# Nanobody variants against a Mesoplasma lactucae PTS EIIA protein

Target, the PTS EIIA type-4 domain-containing protein from Mesoplasma lactucae: MSLKTMVSILVVSHSHDLAKSTVDLIKEMKNSDFILDYIGGDHDRRLGTNAIEIKNKIKEIDQGDGVIIVPDIGSSILNARAAINLLSAENGNDASEYIKVFNGPFLEGLLAMVVVNDENETVNSLMDVGLETVINWKK

Starting nanobody, numbered sequentially along the chain: QVQLQESGGGLVQAGGSLRLSCVASGRPVSFNINVWFRQAPGKERKFVAAIINRKAYYAESVKGRFTISRDNAKNTVHLQMNSLKPEDTAVYYCHSFSRELVRFYWGKGTQVTVSS

A model of the two together, with the target as the first chain:
């Protein structure tokens, strides 16, 4: 019986249906009972509001082993990074040590991390798993 | 057009070994993620092993007993299963992702039965 917490994974998208459908597709492939959640939908168009919602979701789902945010496109990446900066300011620490933004292939990176994640993974080791899905291409 | 087919399942006594294969048929496609799942009767599908590009990952329940490998020349993924236990009884499915096609593929499964 394990008392260890696990890294949480947060899918971030501007589209509620994309975020939800992605999580619904992927959750059946989970290796263990970690938190896989999403945020997306009809948010205010104001930039700061989306970052605050992501920050609040991070605080809700972080079990003590950190969170990996998996964004779908560039603005979701920017909002995720802004959320980490807000959290750092709020906590008086460097939240980027425990909250990572995965900037690799959305679906295959998410699949790889969800399949592998368990109580033995850290945010750094799980990021490495996701980043192994990156394929070098010619310029 | 691309289909995955598992083979190598069967009935084996506890302590025995089996080697599963997953072969992609149809057009040639490179897979960068290959996963084995298993599903015991009345249970949820569970992760067994994955090879992500060149690195292998295992569920804790199979570490040290199972080995995943890929033969790129034959576009085949293998799961070598040693020291089999009755708890390993399940239908084993291969699942693959092709980055080139941005598509997921599933096999139809192969039954593994381990008798005590």

All structures and binding effects described here were computed, not measured.

Variant 1. After Y57H, the modelled interface was plausibly as stable as in the starting design, which remained the parent. In CDR2, Y57 had rested against target V116 and V129. The smaller, more polar histidine kept V116 and exchanged V129 for a hydrogen bond to target E132, apparently an even trade.

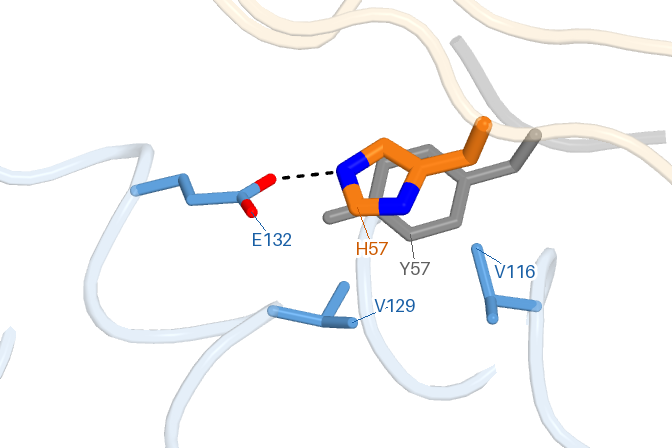
Y57H beside target V116, V129 and E132, with the old side chain in gray, the new one in orange and target residues in blue. Only one of the repeated predictions is pictured each time, with dashes for its possible hydrogen bonds; the text goes by what most predictions agree on, which may be fewer bonds.

Variant 2. I52L was a large predicted loss for binding and was discarded. I52, in CDR2, had sat against target A112 and E132, but the leucine variant could not be placed reliably on the target. Leucine has the same size and branches farther from the backbone, which suggests that this site depends on shape as well as hydrophobicity.

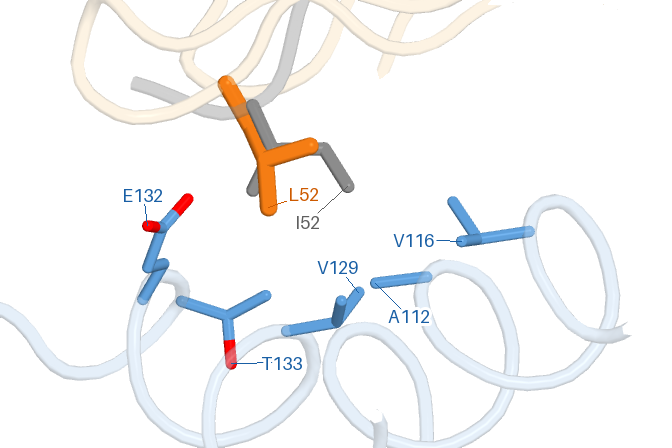
I52L overlaid on the parent's pose, near target A112, V129 and E132.

Variant 3. The binding outlook for N53G was likely positive, and it became the parent. In CDR2, N53 had hydrogen-bonded to the backbone of target E132, which glycine only grazed. However, binder R54 now met target I135, and binder R99 gained a hydrogen bond to the backbone of target T133. Glycine's flexibility may have let the loop settle more favorably.

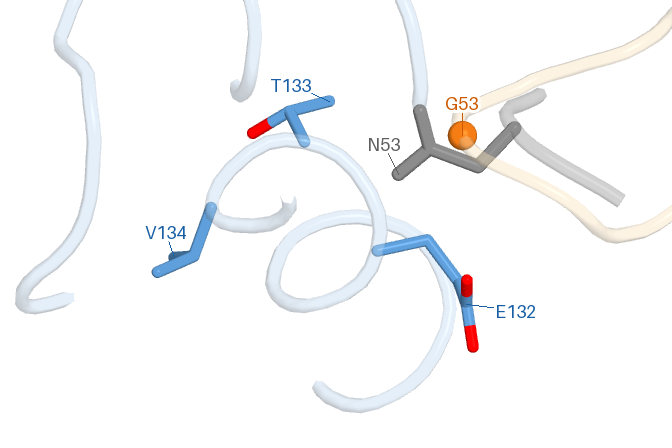
N53G with target E132, T133 and V134.

Variant 4. Relative to the parent, R99K weakened the predicted association and was not kept. R99, in CDR3, had formed a salt bridge with target E108 and a hydrogen bond to the T133 backbone. Lysine kept the charge but made only marginal contact with E108. Arginine's longer reach and branched set of hydrogen-bond donors were probably needed to engage both partners.

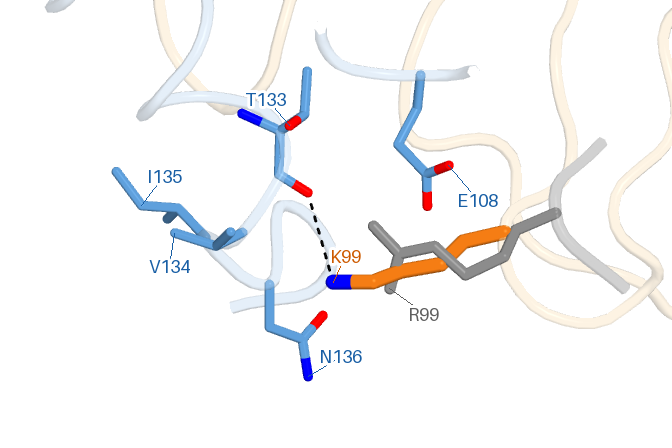
R99K with target E108 and T133.

Variant 5. Owing to S30D/F31I/N32Y, the modelled complex weakened, and the parent was retained. These CDR1 changes left positions 30 and 31 without lasting target contact. N32 had only brushed target E108 and W137, whereas tyrosine lay against E108 and T133. The nanobody moved on the target, and its I33, I52 and R54 lost contact with target E108, E132 and I135, respectively. The bulky ring may have displaced it, although no substitution was tested separately.

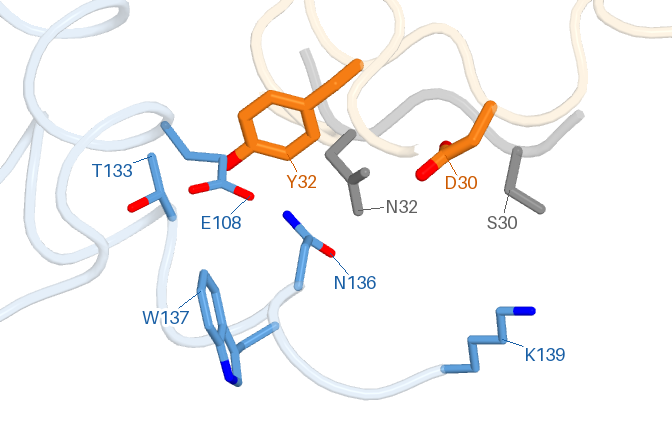
N32Y and S30D near target E108, T133 and W137.

Variant 6. The predicted affinity with N32S roughly equalled that of the parent, which was kept. Like asparagine, the small, polar serine made only slight contact with target E108, and it no longer brushed W137. A new salt bridge between binder K55 and target E132 brought no evident benefit.

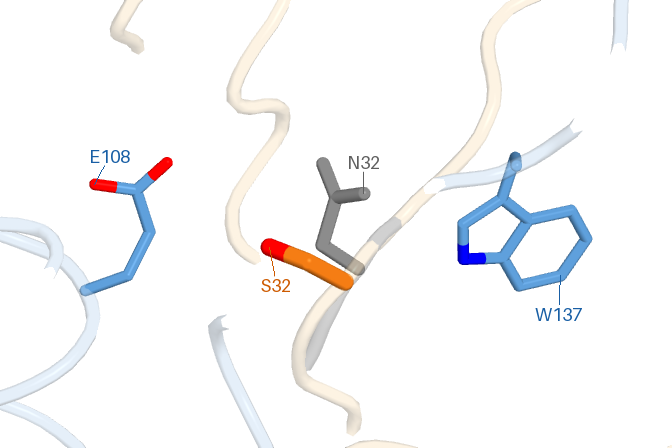
N32S with target E108 and W137.

Variant 7. The interface after S30T was plausibly as stable as before, so the parent was unchanged. S30 had no persistent partner, while threonine, larger by a methyl group, reached target W137 and K138. Other contacts appeared, including the salt bridge from binder K55 to target E132, but binder F97 lost target L111. Gains at the edge may have been offset by that hydrophobic loss.

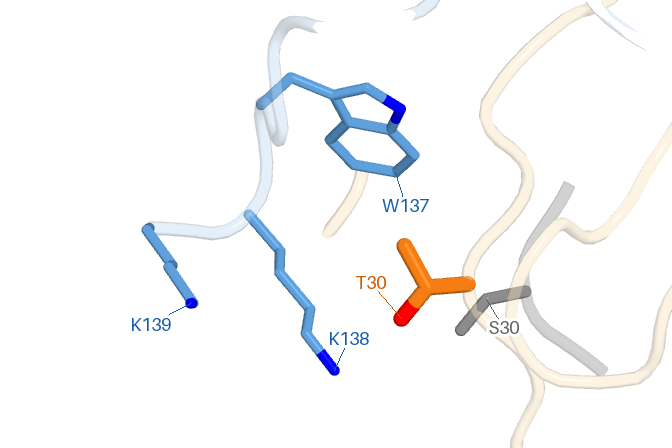
S30T near target W137 and K138.

Variant 8. F31Y/I52K/K55S was a large predicted loss for binding and was dropped. In the parent, F31 had no regular target contact, I52 lay against target A112 and E132, and K55 also met E132. No dependable binding arrangement emerged for the variant. A charge at the closely fitted position 52 is a plausible cause, given the I52L result, but the other substitutions may have contributed.

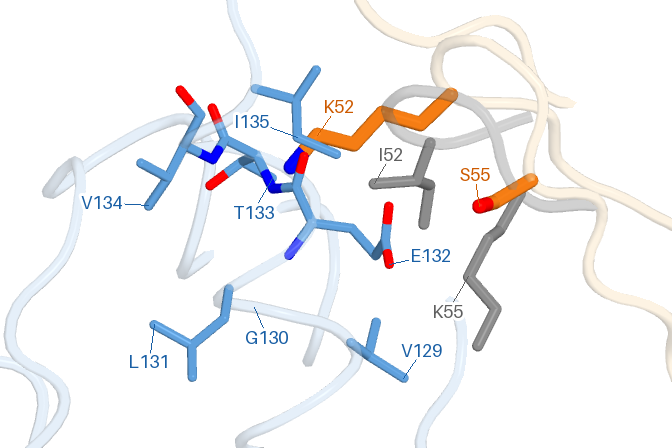
I52K and K55S overlaid on the parent's pose, near target V129, E132 and T133.

Variant 9. For S30I/N32S/H95S, the binding outlook was likely positive, and all three substitutions were carried forward. I30, like the serine before it, had no lasting target contact. S32 now hydrogen-bonded to target E108 and, through its backbone, to target N136. At the base of CDR3, replacing H95 with serine reduced close contact with target M29 to a graze, while binder I33 gained target A112. Since N32S alone had been neutral, its new bonds seemed to depend on the accompanying changes, perhaps on room freed at position 95.

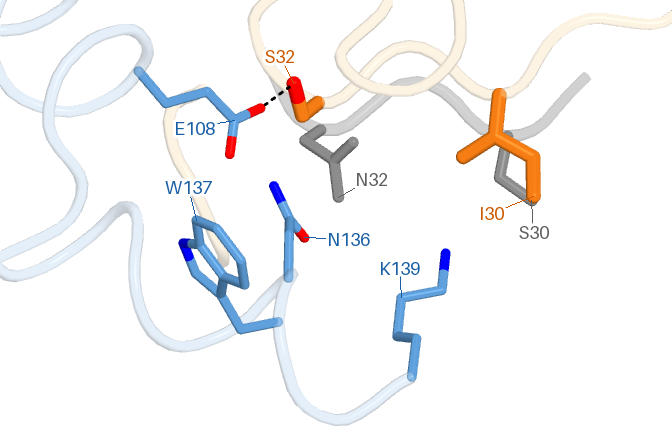
N32S and S30I near target E108, N136 and W137.

Variant 10. Compared with the parent, F97M weakened the modelled association and was set aside. The CDR3 phenylalanine had covered target E108 and L111. Methionine kept both and added L107, but binder F37 lost target N31, R45 lost its hydrogen bond to the target E28 backbone, and R99 lost target W137. A rigid, flat ring may support this helical patch better than a flexible chain.

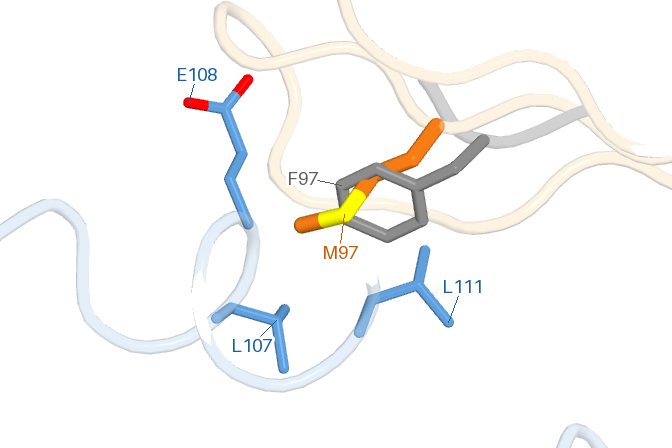
F97M with target L107, E108 and L111.

Variant 11. With I52W, the predicted complex weakened sharply, and the parent stood. Tryptophan retained isoleucine's contacts with target A112 and E132, extended to V116, V129 and T133, and hydrogen-bonded to the V129 backbone. Meanwhile, binder I33 lost target A112, and binder R54 lost target I135 and a backbone hydrogen bond to E132. The large ring probably made its contacts at its neighbors' expense, again suggesting a site suited to isoleucine's shape.

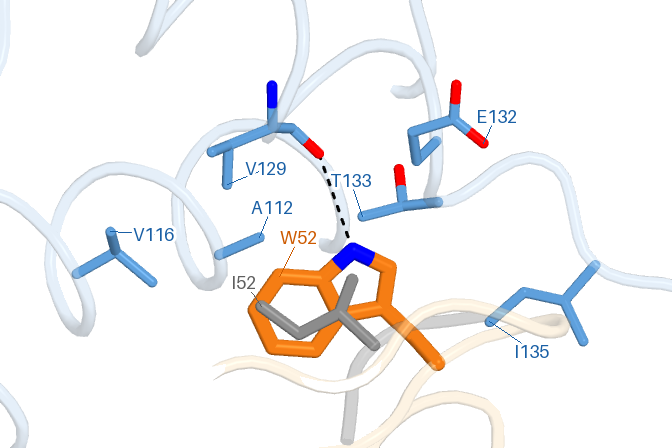
I52W with target A112, V116, V129, E132 and T133.

Variant 12. The computed affinity of S32T/V35M/Y57L trailed that of the parent, and it was not adopted. Threonine lost the hydrogen bonds that S32 had made to target E108 and N136. In CDR1, V35 had touched target V115, but the longer methionine met M29 instead. L57 contacted target A112 in place of V116 and V129. The nanobody also changed position, pulling its I33 off target E108 and A112, so the loss could not be assigned to one substitution.

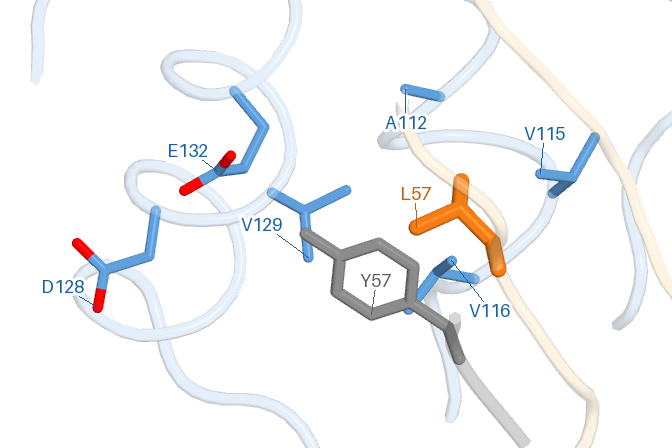
Y57L near target A112, V116 and V129.

Variant 13. After V102Q, the modelled interface was plausibly more stable, and this variant became the parent. Both valine and glutamine at this CDR3 position only skimmed target L107. Contact with target N31 passed from binder F37 to F47, while binder R45 lost its bond to the target E28 backbone and I52 lost target E132. These contacts did not explain the gain, although a polar side chain may suit a position so little covered by the target.

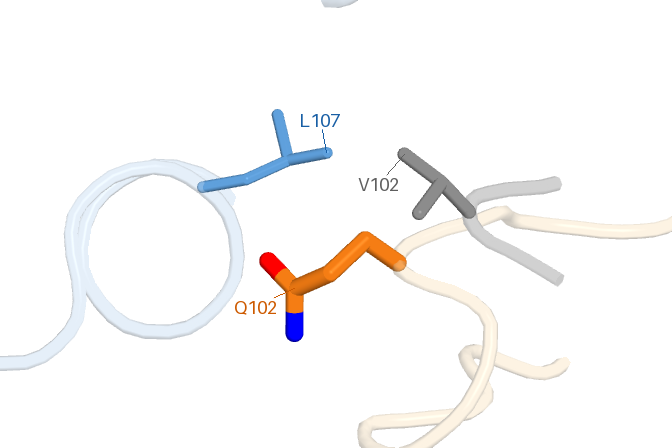
V102Q beside target L107.

Variant 14. The reversion S95H was a predicted loss for binding, so serine stayed. Histidine pressed against target M29 and L111, whereas serine had scarcely reached M29, and binder R45 gained a salt bridge and a backbone hydrogen bond with target E28. The added contacts did not account for the decline, which may reflect crowding by the ring. This single change suggested that H95S had contributed to the gain in variant 9.

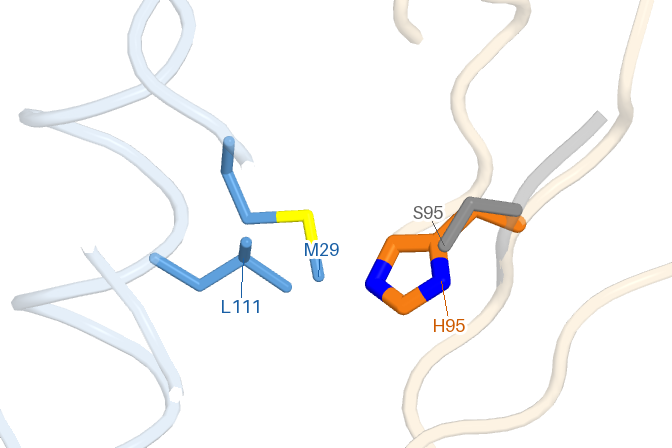
S95H with target M29 and L111.

Variant 15. The binding outlook for K55P/Y57W/F97Y was likely to be strongly negative, and the parent was kept. Proline loosened the contact K55 had made with target E132, while W57 added target V115 to V116 and V129. Y97 kept target L107 but lost E108 and L111, perhaps because its hydroxyl fitted poorly there. The nanobody settled differently, losing the salt bridge from its R99 to target E108 and the contacts of its I33 and V35 with target A112 and V115. The individual effects could not be separated.

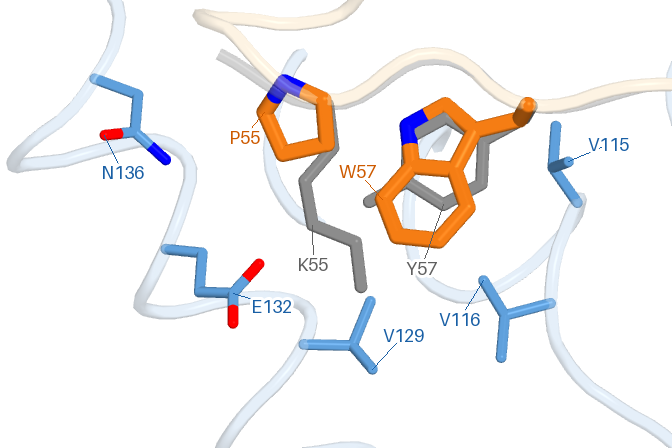
Y57W and K55P near target V115, V116, V129 and E132, with the parent overlaid on the variant's pose.

Variant 16. Relative to the parent, R54E did not appreciably alter the predicted association and was not carried forward. In CDR2, R54 had only glancing contact with target E132, N136 and W137, while glutamate rested against W137. Tolerance of this charge reversal suggested that the charge at position 54 mattered little.

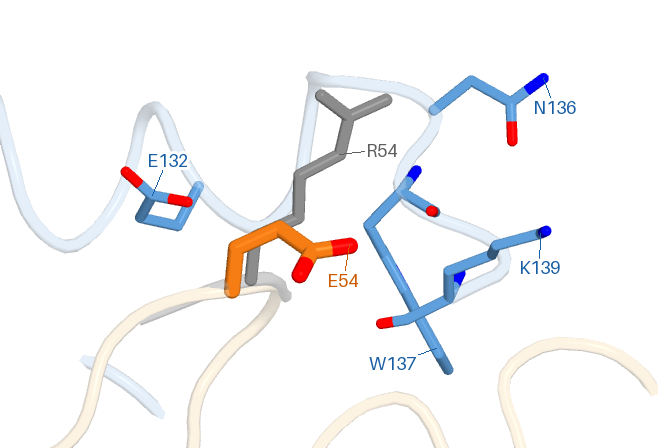
R54E near target E132, N136 and W137.

Variant 17. Owing to S32E/Y57F/Q102T, the modelled complex weakened, and the variant was dropped. S32 had hydrogen-bonded to target E108 and touched W137, but glutamate held no lasting contact, possibly because E108 repelled it. F57 kept target V116 and V129 and added E132, and T102 grazed target L25 instead of L107. The binding position changed, with binder I33 losing target E108 and A112 and V35 losing target V115. The combination left the cause uncertain.

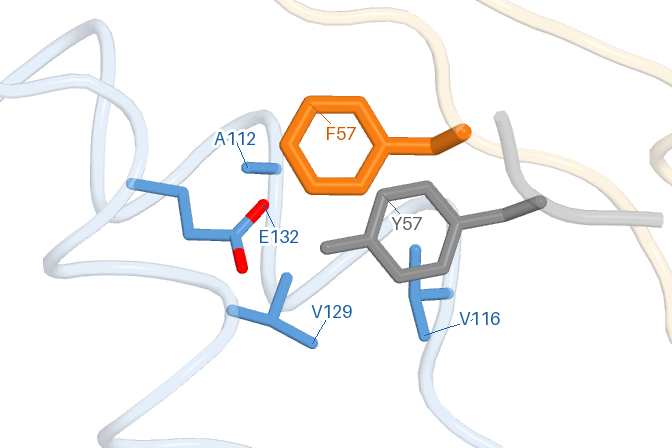
Y57F with target V116, V129 and E132.

Variant 18. The predicted affinity of I33R/V35I/R54I fell far below that of the parent, which was retained. In CDR1, I33 had nestled against target E108, L111 and A112, and V35 against V115, while R54 lay at the margin. The variant could not be positioned with confidence. A long, charged arginine in the largely hydrophobic site of I33 is a likely cause, although it was not tested alone.

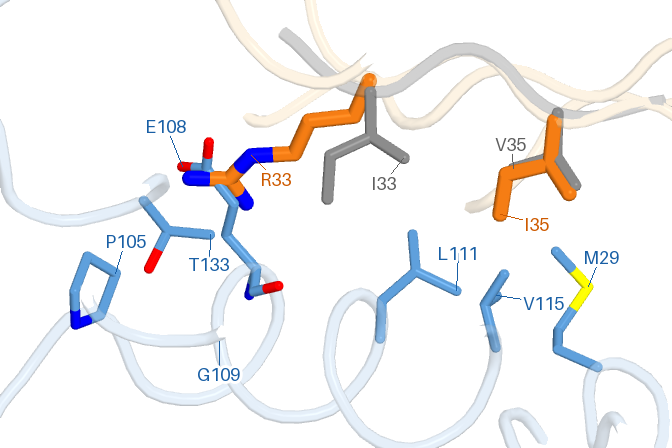
I33R and V35I overlaid on the parent's pose, near target E108, L111 and V115.

The best design overall was variant 13, which carried S30I/N32S/N53G/H95S/V102Q. It was predicted to bind far better than the starting nanobody, with a confidently modelled interface.

Final sequence: QVQLQESGGGLVQAGGSLRLSCVASGRPVIFSINVWFRQAPGKERKFVAAIIGRKAYYAESVKGRFTISRDNAKNTVHLQMNSLKPEDTAVYYCSSFSRELQRFYWGKGTQVTVSS

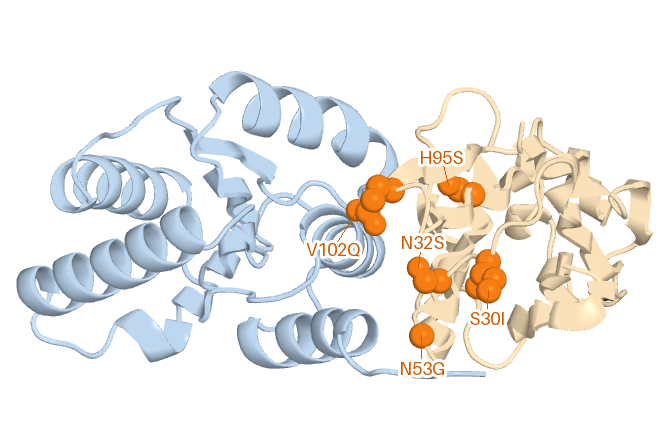
The whole final complex, with the target in pale blue, the binder in pale orange and side chains that differ from the start as orange spheres.

The predictions favored a binder that covers the target's hydrophobic helical surface with closely fitted side chains. Binder I33, V35, I52 and F97 covered target L107, L111, A112 and V115, with Y57 against target V116 and V129 and F104 against target L25. Framework residues extended the interface, with F37 and W106 on target M29 and F47 on target N31 and V115. Isoleucine at 52 and phenylalanine at 97 were preferred to every replacement tried, whereas position 57 also accepted histidine.

Target E108 was the main polar anchor, best served in the models by arginine at binder position 99 and a small hydrogen-bonding serine at 32. The predictions also favored glycine at 53, serine at 95 and glutamine at 102, although none made much direct contact, and they tolerated S30T and R54E. They argued against reshaping or enlarging I52, replacing R99 with lysine or F97 with methionine, and restoring histidine at 95. Larger residues at 32 and a charge at 33 also looked unfavorable, though only on the evidence of combined substitutions. Extra contacts were not in themselves a sign of better predicted binding, especially when established ones were displaced.